A binder for this site has to reconcile two kinds of chemistry. The target, the ribosomal processing cysteine protease Prp from Thermotogales, presents helices on which nonpolar side chains lie close to charged ones, along with neighbouring strands and loops. Covering the oily patches without stranding a charge is the task set for a 67-residue minibinder. All structures and outcomes here are computed predictions, and none comes from an experiment.

Target sequence: MITCKFFKENGFFEKFLITGHSMYAQKGKDIVCAAVSVVAQHTARYLLKNGASVKIKDGYLDVKNISHDNISQIFVNELIDTLKDLEEQYPKYLKLEVSNDEN

Starting binder: DEVKRRIRLLKSELRELIEKEEGRKAALYKLILNIVERNEESEYPPYLIAAYVSMIKMVERGEYILF

The two are predicted to dock like this:
Amino acid sequence: MITCKFFKENGFFEKFLITGHSMYAQKGKDIVCAAVSVVAQHTARYLLKNGASVKIKDGYLDVKNISHDNISQIFVNELIDTLKDLEEQYPKYLKLEVSNDEN
Amino acid sequence: DEVKRRIRLLKSELRELIEKEEGRKAALYKLILNIVERNEESEYPPYLIAAYVSMIKMVERGEYILF
Repeated sequence: MITCKFFKENGFFEKFLITGHSMYAQKGKDIVCAAVSVVAQHTARYLLKNGASVKIKDGYLDVKNISHDNISQIFVNELIDTLKDLEEQYPKYLKLEVSNDEN
Repeated sequence: DEVKRRIRLLKSELRELIEKEEGRKAALYKLILNIVERNEESEYPPYLIAAYVSMIKMVERGEYILF
């Protein structure tokens, strides 16, 4: 299972953590793994260029100190929307959690 | 407008890629197409188009083995 945790504080996403392995199919054929890997790594690359701290290793992506600018926040929201879609299609292999205040 | 034109061109490219590819690559391009279609009527700025292009390049390069 892949677990995705997003943390919103004072109206801004500050950090997120994505961990685990989907175990949907054999390595090399796992579409859930591939989908999360593409969207999460793309988002992390953008955020890193814009001041965030990124730690990556097998089955582990930790992004902290996300910039509060509109573009960074849009990228995080797009990642969340994509992960919600994947969770709806693959509820046994992907879990999304968002800790937040109301905007 | 220009944003809508760029989105139409991107969807056409993705449909061609889906037909040309097999397995996980085709599934990933279809994922990207679904994301594009979900957001095409949004107020999102051109930055989303750049994101879609970046993801297409990641799929092309095989950069999808982290989780």

Each trial mutates the parent sequence, meaning the best binder so far, and is judged against it.

What happens when we mutate methionine 55 to lysine, in the binder's third helix?

Result: Predicted affinity decreases. Met55 rests against the target's Val38 and His42, whereas the lysine variant cannot be placed on the target with confidence. A charge is probably unwelcome on this largely nonpolar patch, and methionine stays.

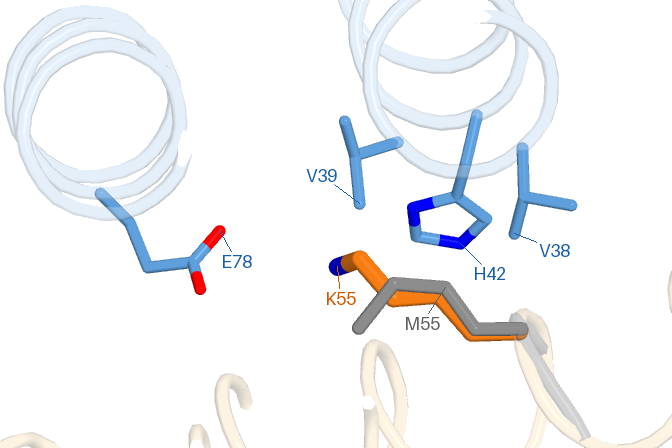
Methionine 55 to lysine near target Val38, Val39, His42 and Glu78, with the old side chain gray, the new one orange and target residues blue. The close-ups each come from a single predicted structure, whose polar contacts are dashed; the discussion ignores those that don't recur across predictions.

How does tyrosine 47 to tryptophan, in the same helix, fare?

Result: Predicted binding is essentially unchanged. Tyrosine touches target Ile71, and the larger ring also reaches Ile74 and Phe75. Binder Ala51 loses contact with target His42, however, perhaps offsetting the gain. The parent sequence stands.

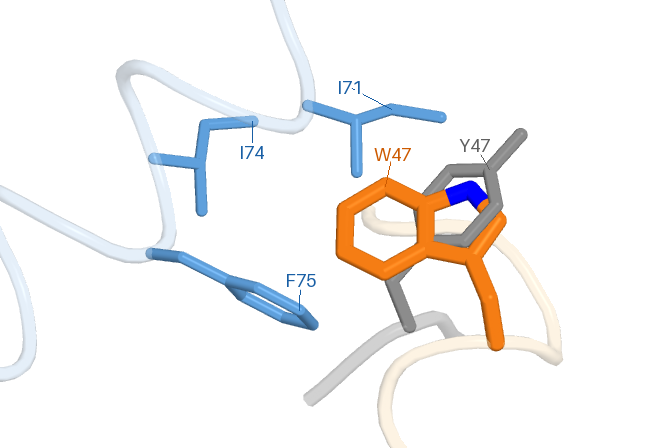
Tyrosine 47 to tryptophan, with target Ile71, Ile74 and Phe75.

What follows from isoleucine 35 to arginine, in the second helix?

Result: Predicted affinity increases greatly. Isoleucine only grazes target Val39 and Thr82. Arginine forms salt bridges with Glu78 and Asp85, lies against Asp81 and Thr82, and hydrogen-bonds to Thr82. A long, positive side chain appears well matched to this acidic stretch. Binder Tyr52 also gains a hydrogen bond to target Glu78. The variant becomes the parent sequence.

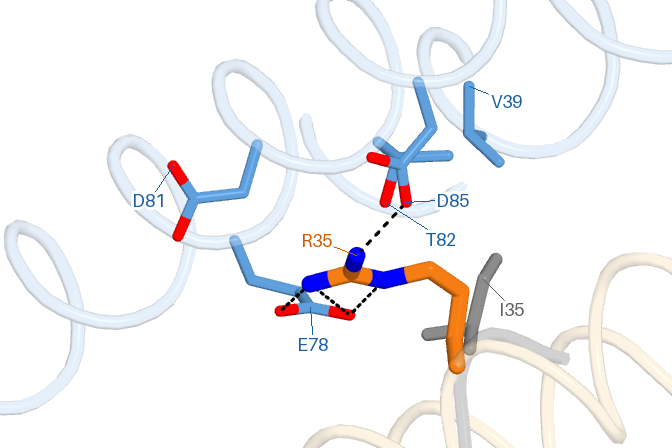
Isoleucine 35 to arginine, with target Val39, Glu78, Asp81, Thr82 and Asp85.

What about leucine 28 to valine, also in the second helix?

Result: The binder is predicted to bind more tightly. Leucine touches target Ala34, Ala35 and Val38, and valine gives up Ala35. Binder Leu31 takes over that contact, while binder Arg24 gains target Ala34 and a hydrogen bond to the backbone of Lys27. The smaller side chain may let the helix settle better, although some contacts elsewhere are lost. Valine is carried forward.

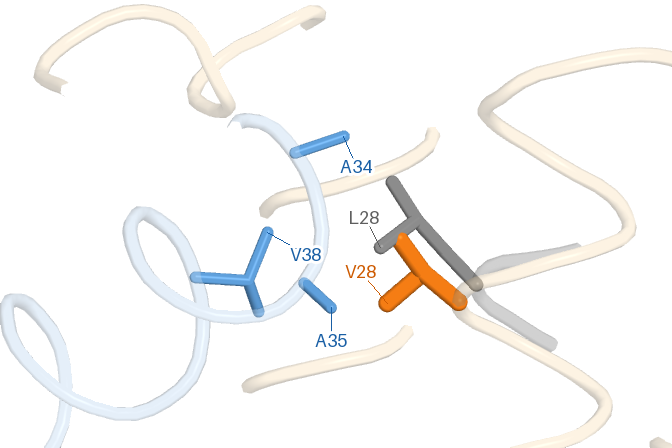
Leucine 28 to valine, with target Ala34, Ala35 and Val38.

Does tyrosine 47 to phenylalanine make a difference?

Result: Predicted affinity holds about level. In this parent sequence, tyrosine touches target Ile71 and Phe75; phenylalanine keeps both and adds Ile74. The hydroxyl seems dispensable, but tyrosine is retained.

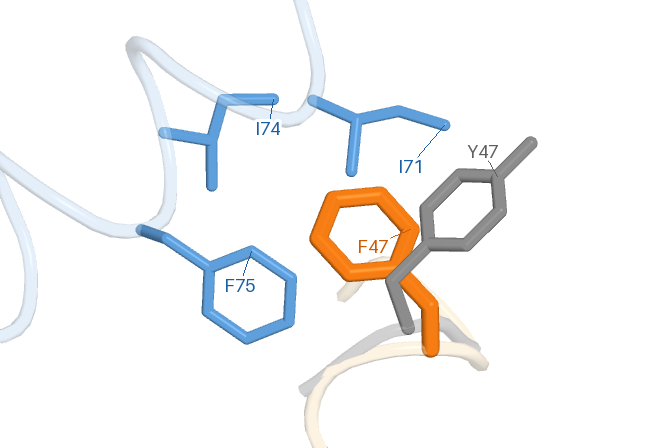
Tyrosine 47 to phenylalanine, with target Ile71, Ile74 and Phe75.

What comes of arginine 24 to glycine, in the second helix?

Result: Predicted binding is much weaker. Arginine hydrogen-bonds to the backbone of target Lys27 and Gly28 and lies along Gly28 through Ile31, as well as Ala34. Glycine offers only a backbone hydrogen bond to Gly28. Losing this grip on the target's loop probably explains the drop, and glycine may also loosen the helix. Arginine stays.

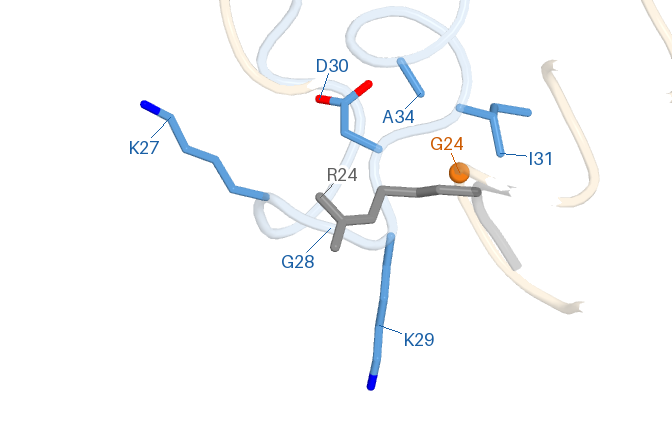
Arginine 24 to glycine, with target Lys27, Gly28, Lys29, Asp30, Ile31 and Ala34.

How does the third helix respond to alanine 51 to serine?

Result: The mutation is predicted to impair binding. Serine keeps alanine's contact with target Phe75 and adds packing and a hydrogen bond with His42, while binder Leu48 leaves target Ile74. The new bond may not repay the cost of stripping water from a hydroxyl beside Phe75. Alanine is kept.

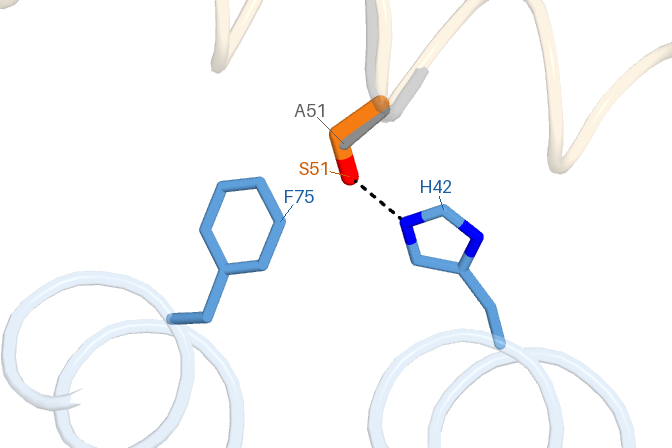
Alanine 51 to serine, with target His42 and Phe75.

What does asparagine 39 to arginine do in the second helix?

Result: The variant is predicted to bind more weakly. A hydrogen bond to target Glu78 becomes a salt bridge, but binder Leu48 and Tyr52 stop packing against that glutamate, and Leu48 also loses target Ile74. With binder Arg35 already paired to Glu78, another arginine may simply crowd it. Asparagine remains.

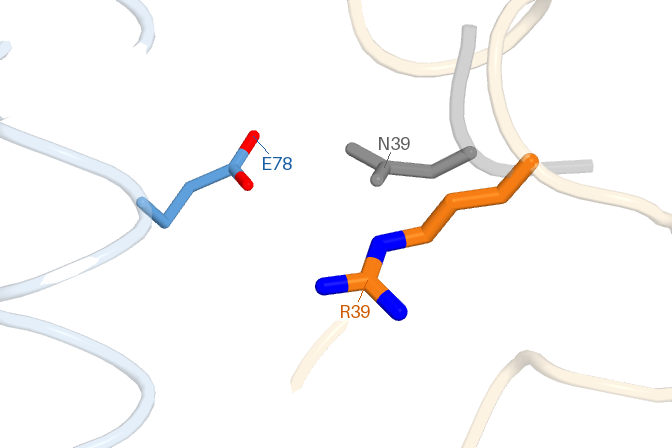
Asparagine 39 to arginine, with target Glu78.

What should we expect from proline 45 to leucine, at the start of the third helix?

Result: Predicted affinity increases. Neither side chain contacts the target consistently, so the effect is presumably indirect. Binder Tyr44 gains target Ile74 as Leu48 loses it, and binder Ala51 and Ser54 engage target His42, suggesting a small shift of the helix. This becomes the parent sequence.

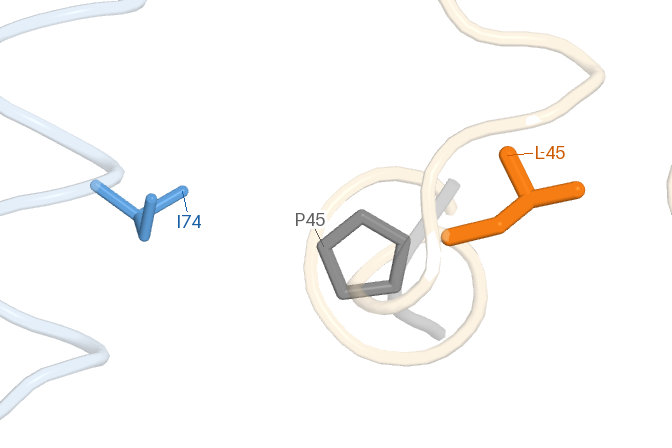
Proline 45 to leucine, with target Ile74.

What if serine 54 to threonine and methionine 55 to isoleucine, in the third helix, accompany isoleucine 65 to aspartate in the tail?

Result: Together they are predicted to improve binding. Threonine packs against target His42, where serine made a hydrogen bond. Isoleucine keeps methionine's contacts with Val38 and His42 but drops Val39. Position 65 only brushes target Cys33 and Ser37, with aspartate also skimming Asp58. Branched side chains may fit well around His42, but no single mutation can be credited. All three are carried forward.

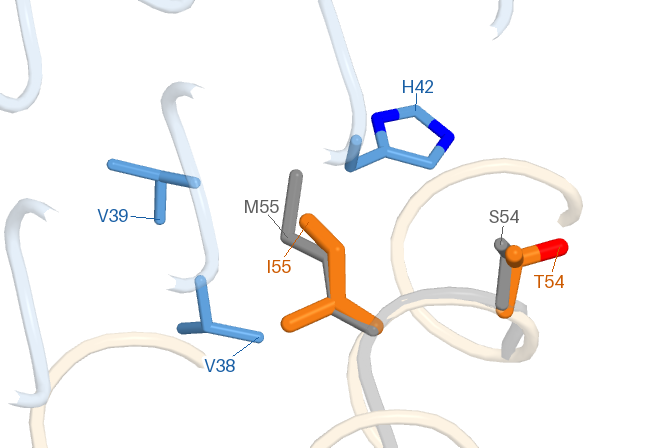
Methionine 55 to isoleucine and serine 54 to threonine, with target Val38, Val39 and His42.

Does asparagine 34 to arginine, in the second helix, alter the picture?

Result: Predicted binding stays much the same. Asparagine scarcely reaches target Asp85, and arginine merely skims Asp85, Glu88 and Gln89. Nearby acids apparently offer little without a salt bridge. Asparagine stays.

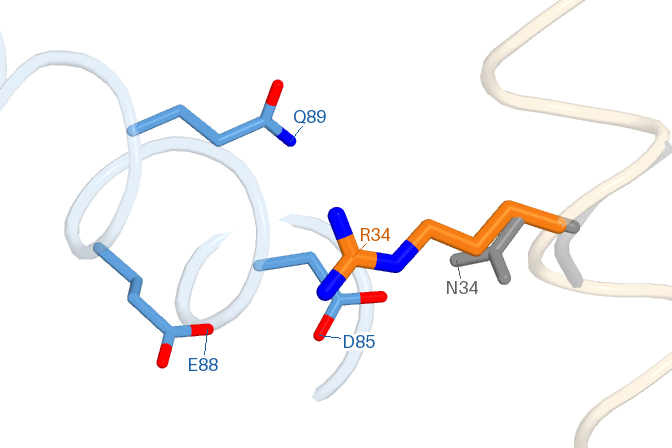
Asparagine 34 to arginine, with target Asp85, Glu88 and Gln89.

What is the effect of leucine 9 to glutamate, in the first helix?

Result: Predicted affinity hardly moves. Neither residue has a lasting contact with the target, which probably explains the indifference. The parent sequence is unchanged.

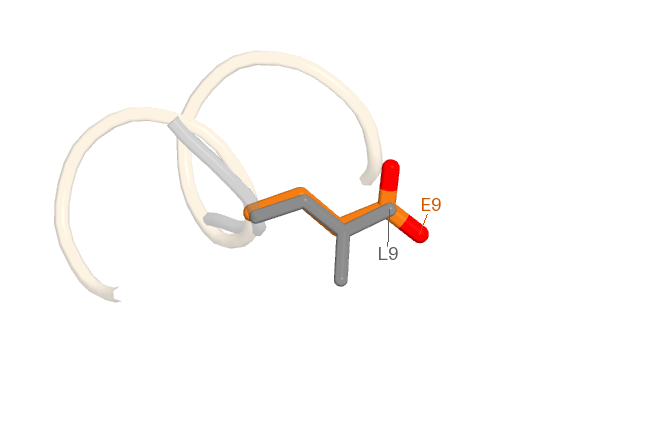
Leucine 9 to glutamate, with no target residue close enough to draw.

How does leucine 48 to phenylalanine play out in the third helix?

Result: The variant is predicted to bind about as tightly. The ring keeps leucine's contacts with target Phe75 and Glu78 and adds Ile74, but binder Tyr52 no longer packs against Glu78. This looks like an even trade, and leucine is retained.

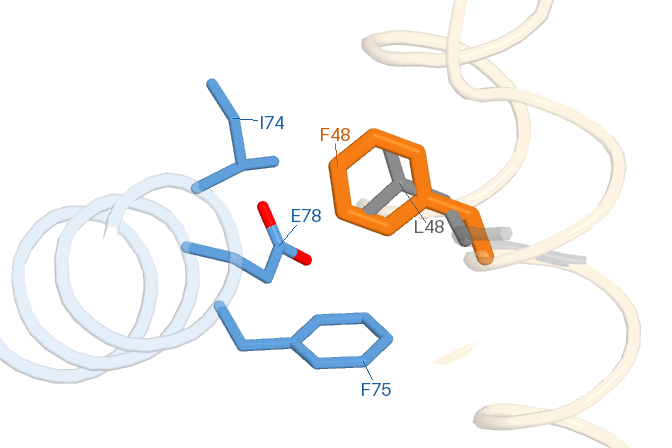
Leucine 48 to phenylalanine, with target Ile74, Phe75 and Glu78.

What happens on combining arginine 35 to lysine, tyrosine 52 to asparagine and glutamate 63 to leucine, across two helices and the tail?

Result: Predicted affinity decreases sharply. No reliable bound arrangement emerges. In the parent sequence, binder Arg35 bridges target Glu78 and Asp85, Tyr52 hydrogen-bonds to target Glu78, and Glu63 pairs with target Arg45. Disturbing these polar links together is a plausible cause, though the blame cannot be apportioned. None of the mutations is kept.

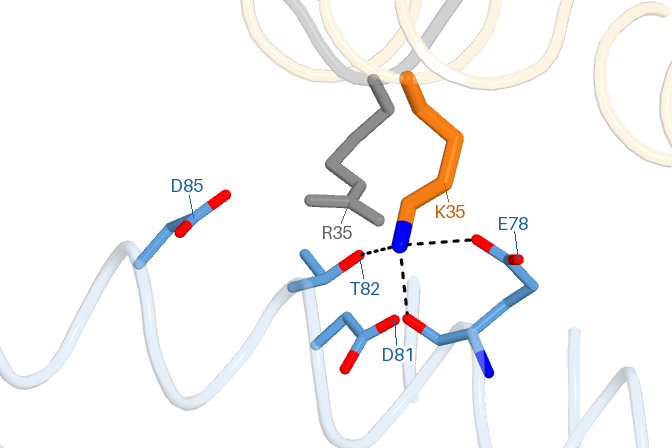
Arginine 35 to lysine, with target Glu78, Asp81, Thr82 and Asp85.

Where does alanine 51 to tryptophan lead?

Result: Predicted binding is about the same. Beyond alanine's contact with target Phe75, tryptophan reaches Val39, His42, Glu78 and Leu79 and hydrogen-bonds to Thr43. Yet binder Tyr47 and Leu48 lose target Phe75, and Tyr44 loses target Ile71, so the ring may gain at its neighbours' expense. Alanine stays.

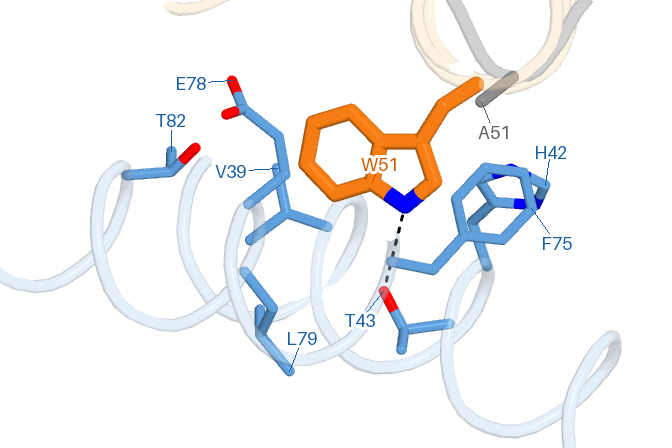
Alanine 51 to tryptophan, with target Val39, His42, Thr43, Phe75, Glu78, Leu79 and Thr82.

What about tyrosine 44 to phenylalanine, in the loop before the third helix?

Result: There is no clear change in predicted affinity. Tyrosine touches target Asn70, Ile71 and Ile74, and phenylalanine only Ile74, suggesting that the lost contacts contribute little. Tyrosine remains.

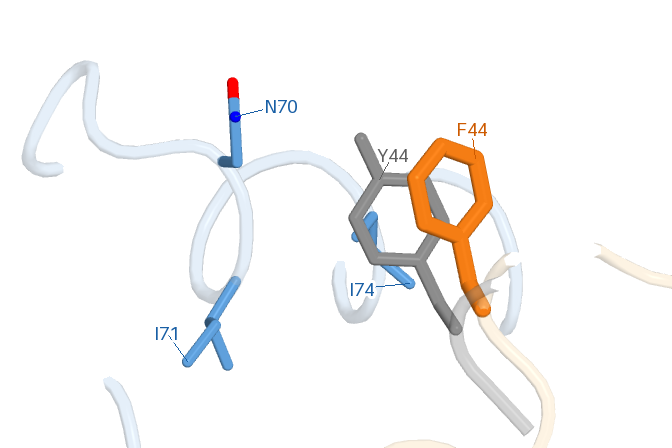
Tyrosine 44 to phenylalanine, with target Asn70, Ile71 and Ile74.

The best design carries isoleucine 35 to arginine, leucine 28 to valine, proline 45 to leucine, serine 54 to threonine, methionine 55 to isoleucine and isoleucine 65 to aspartate. It is predicted to bind far more tightly than the starting binder, with a confidently modelled interface.

Final binder: DEVKRRIRLLKSELRELIEKEEGRKAAVYKLILNRVERNEESEYLPYLIAAYVTIIKMVERGEYDLF

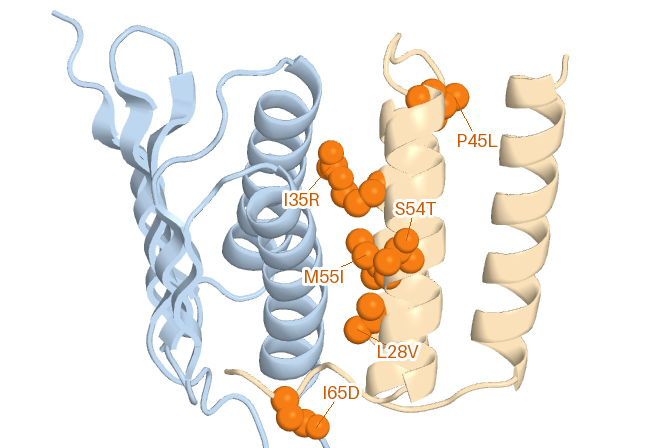
The final complex, with the target pale blue, the binder pale orange and side chains that differ from the start as orange spheres.

What, then, does this target want? The predictions favor arginine at binder position 35, spanning target Glu78 and Asp85, and at 24, holding the loop around target Gly28. They favor compact valine at 28, a nonpolar residue at 55 against target Val38 and His42, asparagine over arginine at 39, and leucine over proline at 45. Binder positions 44, 47 and 48 accept other aromatic side chains near target Ile74 without predicted gain. Binder Arg38 and Glu63 supply further salt bridges, while Leu66 and Phe67 lie against the target's Ser37 and strands, though no trial isolates their contributions.

The predictions argue against lysine at 55, glycine at 24, serine at 51, and replacing Arg35, Tyr52 and Glu63 together as tried here. They also give little reason to add a contact when it costs a neighbouring residue its own.